User: The target is a CDI immunity protein domain-containing protein from Bacillales, possibly just one domain of it, and the binder is a 68-residue minibinder.

Target sequence: MLIDKQPVIQDFFSFLKSDLLDVLECLSNGEPWQDHMMGYELPEHSEENEFKEGIMIFINTSSYNEIIMKSTDFYDCLKEICVEFIGENPEQKDQVNLLIDKIKVVLNL

Starting binder: MSIPERFLALKNEEERREFAEAQTVEELDEILAKLFDLLAEVPSDSPEAKSYKKKSRLVRKVRRRALQ

Modelled complex:
């Protein structure tokens, strides 16, 4: 559950909700994403041997922080935020669920 | 000139990579903070934003290597 995660992870997903559809689209296509404060990278976006599994997230608030999350943990946290988003935007439910299904494949879950 | 300004003034990716590789993690974080500030000042789909994102990815890569 997101509430039990490290602060960098909680902050990342808390801010992600405002850009959720853009992020889901990029993830579903296996593309990196970043705005002026935070982003993520997949293993294929990192060069040589930095990490082979998981997803790198980063956020710059009062300081720069990054962490590599296990793909399963990232996906579970992402689904929590998607449930919140759908609750606030029920008309987007089918689009969000379609993208989440594609992301599961991209993350090899 | 500051470390972030010196980084931004370099003409190509190879020079920026070499410069970044010579910096401490703290100095790399200064460069990242500047790049994030610049990203906040331009449209997200602008050529400038794309350039800053690419530079940011380079600096993050160098930073991760320095921490290994």
């Amino acid at each position: 559950m997101l509430i039990d995660k490290q602060p960098v992870i909680q902050d990342f997903f808390s801010f992600l909700k405002s850009d959720l559809l853009d992020v889901l689209e990029c993830l579903s296509n296996g593309e990196p994403w970043q705005d002026h404060m935070m982003g993520y990278e997949l293993p294929e976006h990192s060069e040589e041997n930095e990490f082979k599994e998981g997803i790198m997230i980063f956020i710059n608030t009062s300081s720069y922080n990054e962490i590599i999350m296990k793909s399963t943990d990232f996906y579970d946290c992402l689904k929590e935020i998607c449930v919140e988003f759908i609750g606030e935007n029920p008309e987007q439910k089918d689009q969000v669920n379609l993208l989440i299904d594609k992301i599961k494949v991209v993350l090899n879950l | 000139m500051s470390i972030p300004e010196r980084f931004l003034a370099l003409k190509n990716e190879e020079e920026r990579r070499e410069f970044a590789e010579a910096q401490t993690v703290e100095e790399l974080d200064e460069i990242l903070a500047k790049l994030f500030d610049l990203l906040a000042e331009v449209p997200s789909d602008s050529p400038e934003a794309k350039s800053y994102k690419k530079k940011s990815r380079l600096v993050r890569k160098v930073r991760r290597r320095a921490l290994q």

What does the site look like?

Model: The target offers a largely aromatic patch formed by His36, Met37, Phe58, Asn60 and Tyr64, with Gln34 nearby, and an acidic region formed by Glu41, Glu47, Glu48, Glu50 and Glu66. The binder's helix 3 lies against the patch, while helix 4 presents basic side chains to the glutamates. All structures and binding changes here are computed predictions, not measurements. Each variant is compared with the parent sequence, meaning the best design so far.

User: What does Lys61→Arg in the binder's helix 4 do?

Model: It is predicted to boost binding. Arginine keeps the lysine's salt bridge to target Glu47 and also rests against Glu50, which now pairs with binder Arg65. Its broader charged group may suit these clustered carboxylates better. Arg61 joins the parent sequence.

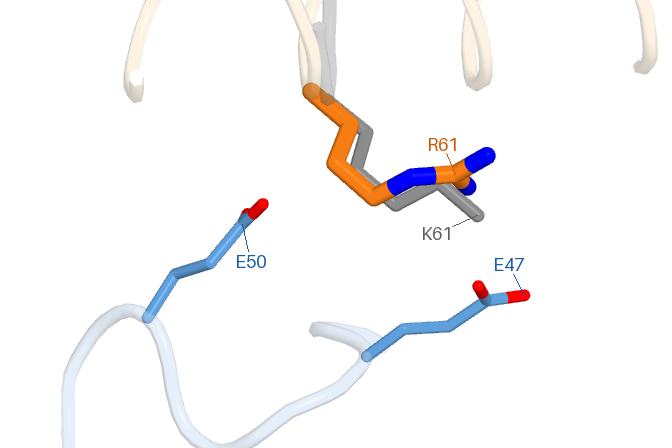
Lys61→Arg, with the old side chain in gray, the new one in orange, and target Glu47 and Glu50 in blue. The close-ups each come from a single predicted structure, whose polar contacts are dashed; the discussion ignores those that don't recur across predictions.

User: And Arg6→Gln in helix 1?

Model: Predicted binding is essentially unchanged. Neither side chain holds a lasting contact with the target, which probably explains why the charge is dispensable. The parent sequence keeps Arg6.

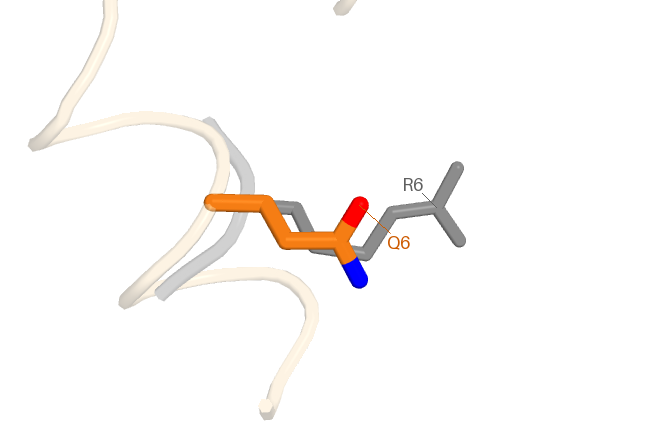
Arg6→Gln, with no target residue close enough to draw.

User: How does Asp29→Ser in helix 3 fare?

Model: It brings a predicted loss, so Asp29 stays. The aspartate only grazes target Tyr64, and serine makes no consistent contact. So faint an interaction does not readily explain the result.

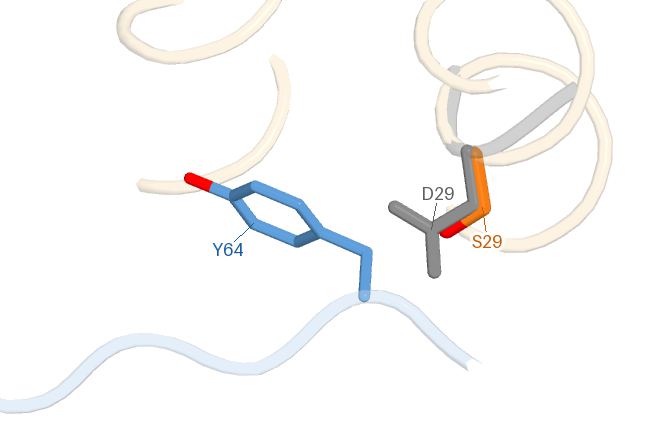
Asp29→Ser beside target Tyr64.

User: What about Asp29→Ser + Arg64→Tyr?

Model: The pair is predicted to diminish binding and is not kept. Position 29 brushes target Tyr64 either way. In helix 4, Arg64 forms salt bridges with target Glu41 and Glu50 and leans on Glu66, whereas tyrosine lies against Glu50, Met56 and Ile68. Among other shifts, binder Arg61 switches from target Glu47 to Glu41, and binder Ser56 loses its hydrogen bond to target Gln34. Removing a positive charge among glutamates could be costly, but Asp29→Ser alone also gives a predicted loss, so the tyrosine's share is unclear.

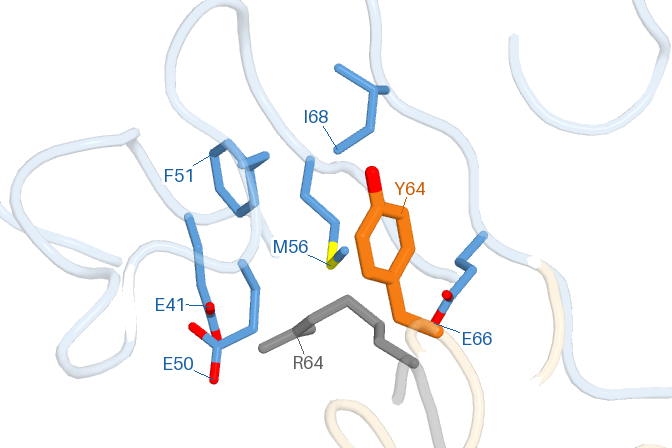
Arg64→Tyr among target Glu41, Glu50, Phe51, Met56, Glu66 and Ile68.

User: What happens with Ile3→Val?

Model: The prediction hardly moves. This mutation trims a carbon from a helix 1 side chain that has no stable partner on the target before or after. Ile3 remains.

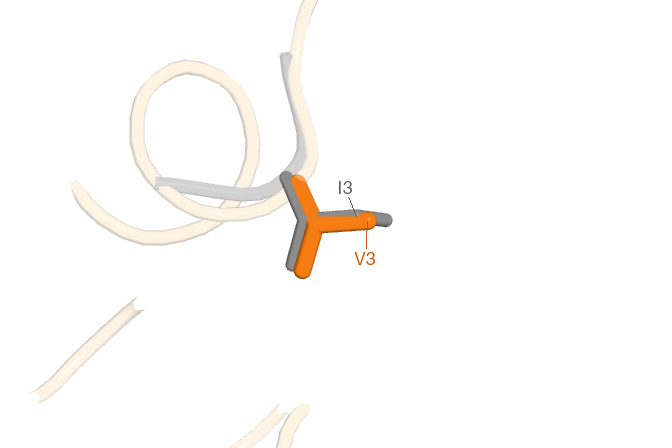
Ile3→Val, with no target residue within drawing range.

User: And Glu18→Ala + Leu39→Ile?

Model: Together they give a predicted gain, and both enter the parent sequence. Position 18, in helix 2, engages the target in neither form. In helix 3, isoleucine sits against target His36, as leucine does. Binder Lys53 gains a hydrogen bond to the backbone of target Gln34, while binder Phe36 loses touch with target Met37 and binder Arg65 with target Glu50. Isoleucine branches nearer the backbone and might adjust the helix's fit, but neither mutation appears alone, so neither can take the credit.

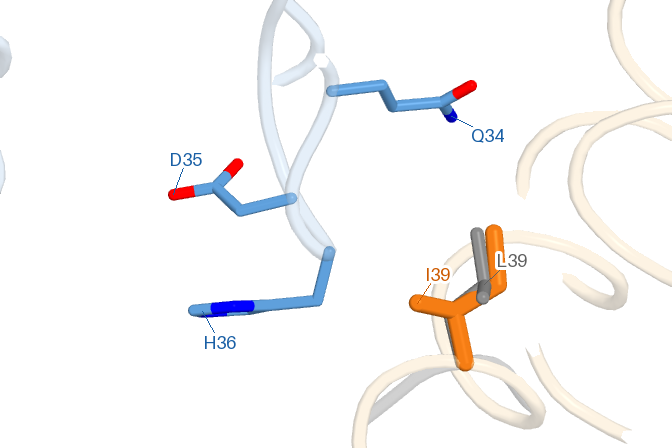
Leu39→Ile near target Gln34, Asp35 and His36.

User: What does Ile39→Phe do?

Model: It is predicted to diminish binding sharply. Isoleucine fits against target His36, but with phenylalanine the binder cannot be placed reliably, so there are no new contacts to read. Since leucine and isoleucine are both accommodated, the ring may be too bulky beside this target loop. Ile39 stays.

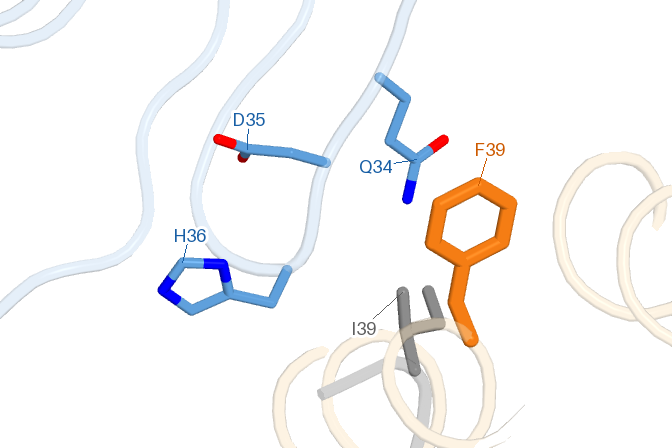
Ile39→Phe with target Gln34, Asp35 and His36.

User: How about Arg57→Ala in helix 4?

Model: Predicted binding holds about level. The arginine only skims target Glu41, and alanine has no persistent contact. The hydrogen bond from binder Ser56 to target Gln34 also disappears, apparently at little cost. The parent sequence retains Arg57.

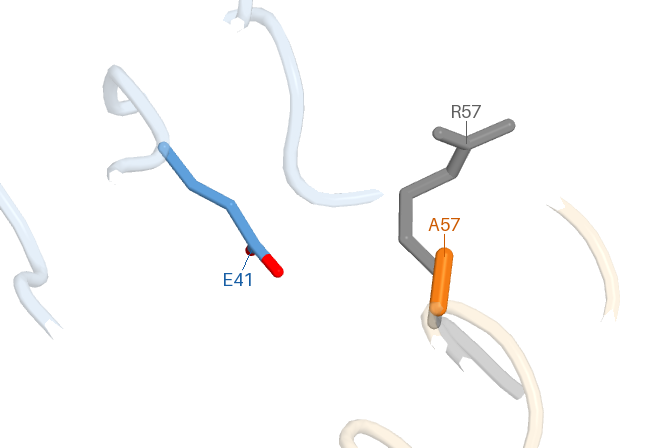
Arg57→Ala beside target Glu41.

User: And Leu32→Val in helix 3?

Model: The result is a large predicted loss, so Leu32 is retained. Both residues contact target Tyr64, though the shorter valine may cover the ring less well and is less suited to a helix. Binder Arg57 gains contact with target Glu41 and binder Arg65 with target Glu50. The Ser56 hydrogen bond goes, but that also happens harmlessly with Arg57→Ala. The contacts alone do not explain so large an effect.

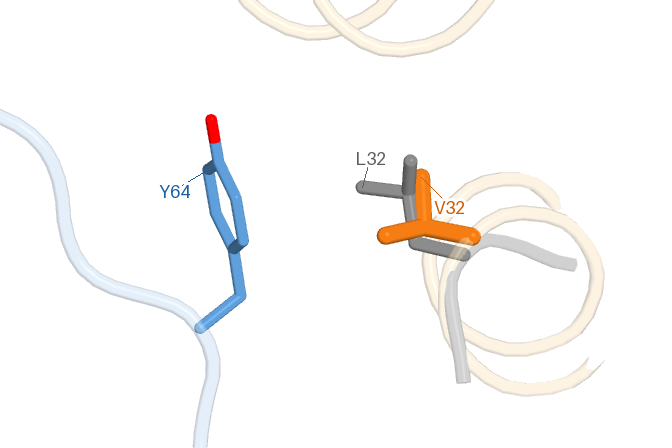
Leu32→Val next to target Tyr64.

User: What comes of Ser51→Ile in helix 4?

Model: There is no appreciable predicted change. Neither residue settles against the target, so the added hydrophobic surface presumably has nothing there to cover. Ser51 stays.

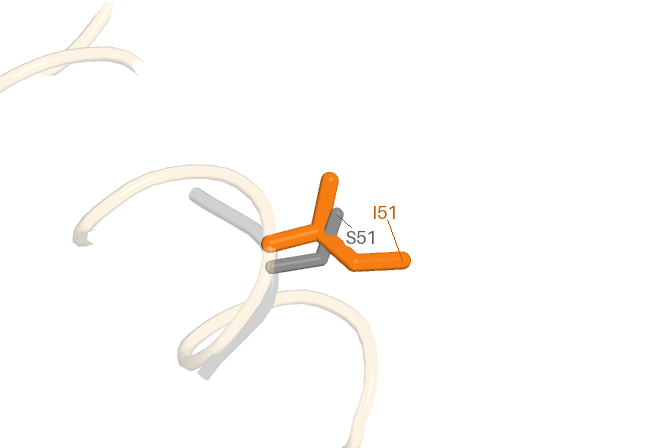
Ser51→Ile, with no target residue near enough to show.

User: What about Phe36→Leu in helix 3?

Model: This variant is predicted to diminish binding greatly and is set aside. In the parent sequence, Phe36 nestles among target His36, Phe58, Asn60 and Tyr64. With leucine, no trustworthy arrangement of the complex emerges. Hydrophobicity alone seems insufficient, and the patch probably needs the ring's size and flat face.

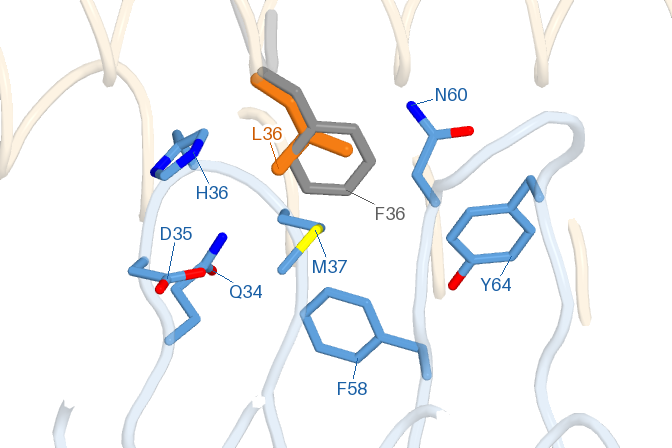
Phe36→Leu amid target residues including His36, Met37, Phe58, Asn60 and Tyr64.

User: And Phe36→Asn?

Model: It too gives a large predicted loss, with the binder's placement uncertain. A small polar amide is unlikely to replace a ring packed among the target's aromatic residues, which agrees with the leucine result. Phe36 remains.

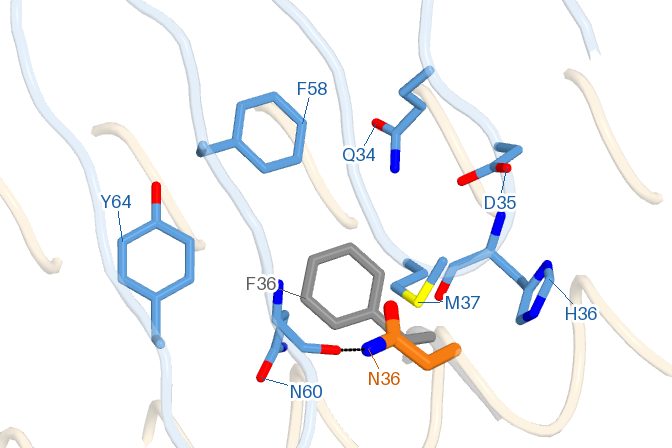
Phe36→Asn amid target residues including His36, Met37, Phe58, Asn60 and Tyr64.

User: How does Arg60→His in helix 4 fare?

Model: A steep loss of binding is predicted, so Arg60 stays. The arginine links both parts of the site, pairing with target Glu41 while lying against Phe58 and Tyr64. The histidine variant yields no dependable model of the complex. Shorter and mostly uncharged, histidine probably cannot fill that combined role.

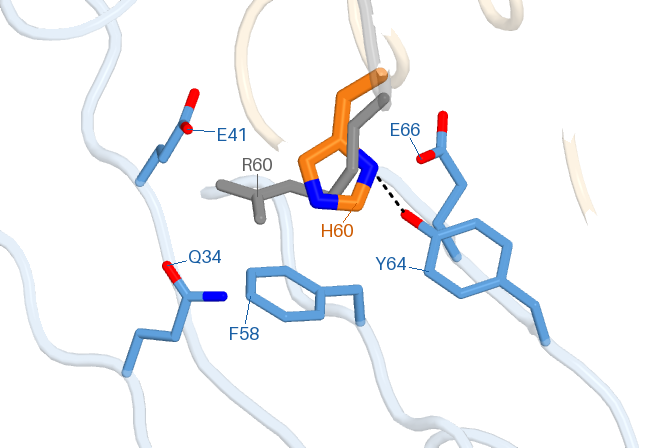
Arg60→His with target Gln34, Glu41, Phe58, Tyr64 and Glu66.

User: What does Ser56→Asn in helix 4 do?

Model: It is predicted to boost binding, and the parent sequence takes it up. Both residues hydrogen-bond to target Gln34, but the longer amide may do so with better geometry. Small shifts elsewhere could also contribute: binder Phe36 regains contact with target Met37, and binder Arg61 hydrogen-bonds to the backbone of target His45.

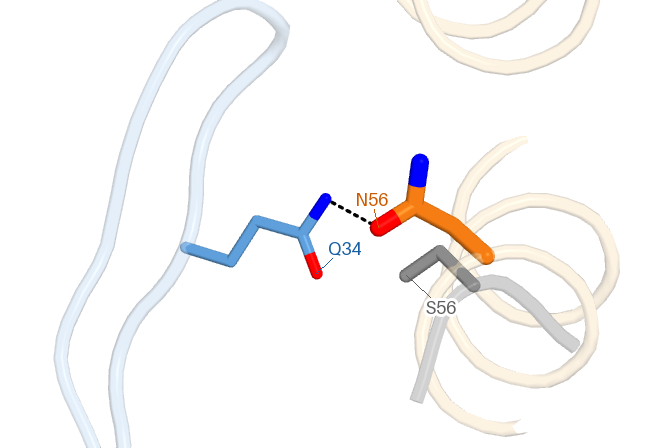
Ser56→Asn beside target Gln34.

User: And Arg65→Gln, near the end of helix 4?

Model: Predicted binding stays much the same. A salt bridge to target Glu47 gives way to a hydrogen bond with Glu48, suggesting that a neutral polar group serves about as well here. Arg65 is kept.

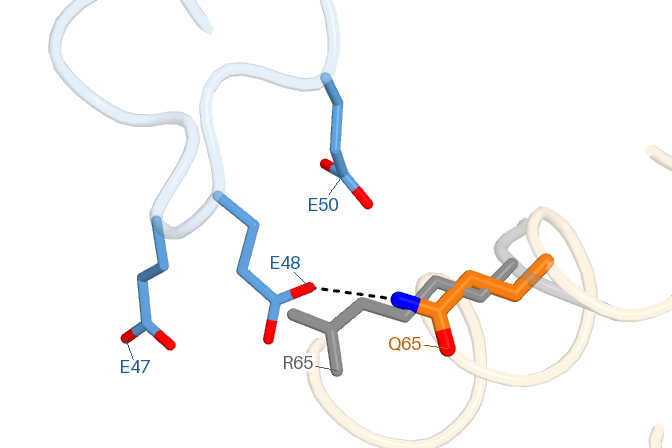
Arg65→Gln near target Glu47, Glu48 and Glu50.

User: What about Ala40→Gly in helix 3?

Model: It gives a predicted gain and is carried forward. Alanine presses against target His36, whereas glycine scarcely reaches it. Binder Arg65 gains a salt bridge to target Glu48, while binder Lys53 and Arg61 lose their hydrogen bonds to the target backbone. Removing the methyl may ease crowding near His36, but glycine usually destabilizes helices, and the contacts give no clear explanation.

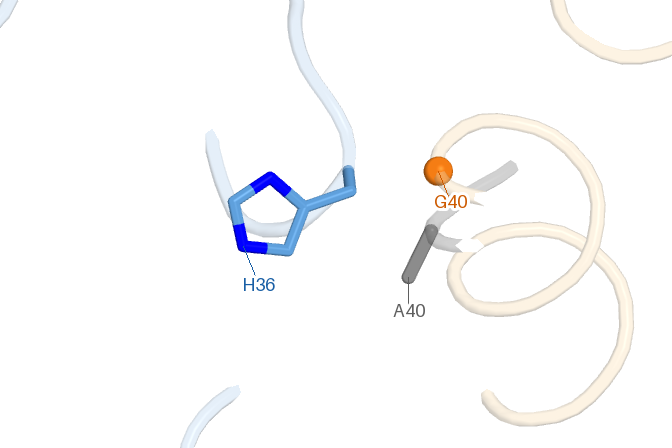
Ala40→Gly next to target His36.

User: Which design comes out best overall?

Model: The one carrying Glu18→Ala + Leu39→Ile + Ala40→Gly + Ser56→Asn + Lys61→Arg. It shows a large predicted gain over the start, and its interface is modelled with confidence.

Final binder: MSIPERFLALKNEEERRAFAEAQTVEELDEILAKLFDLIGEVPSDSPEAKSYKKKNRLVRRVRRRALQ

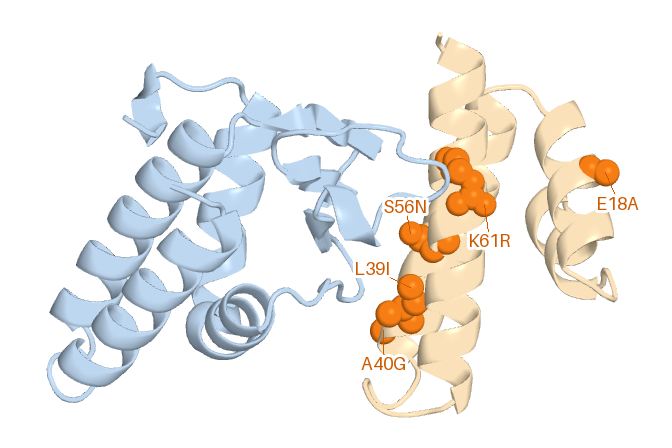
The whole final complex, with the target in pale blue, the binder in pale orange, and side chains that differ from the start as orange spheres.

User: So what does this target want from a binder?

Model: The predictions favor a core of binder Phe36, Leu32 and Arg60: an aromatic ring in the target's aromatic patch, a leucine against target Tyr64, and a long cation reaching from that patch to target Glu41. Beside target His36, they favor an aliphatic residue at binder position 39 and glycine over alanine at 40. Asparagine at 56 suits target Gln34. Facing the glutamates, arginine is preferred to lysine at 61, and Arg64 supplies salt bridges, though its own contribution is not isolated.

Binder positions 3, 6, 51, 57 and 65 tolerate the mutations tried. The predictions argue against leucine or asparagine at 36, valine at 32, histidine at 60, phenylalanine at 39 and, less strongly, serine at 29.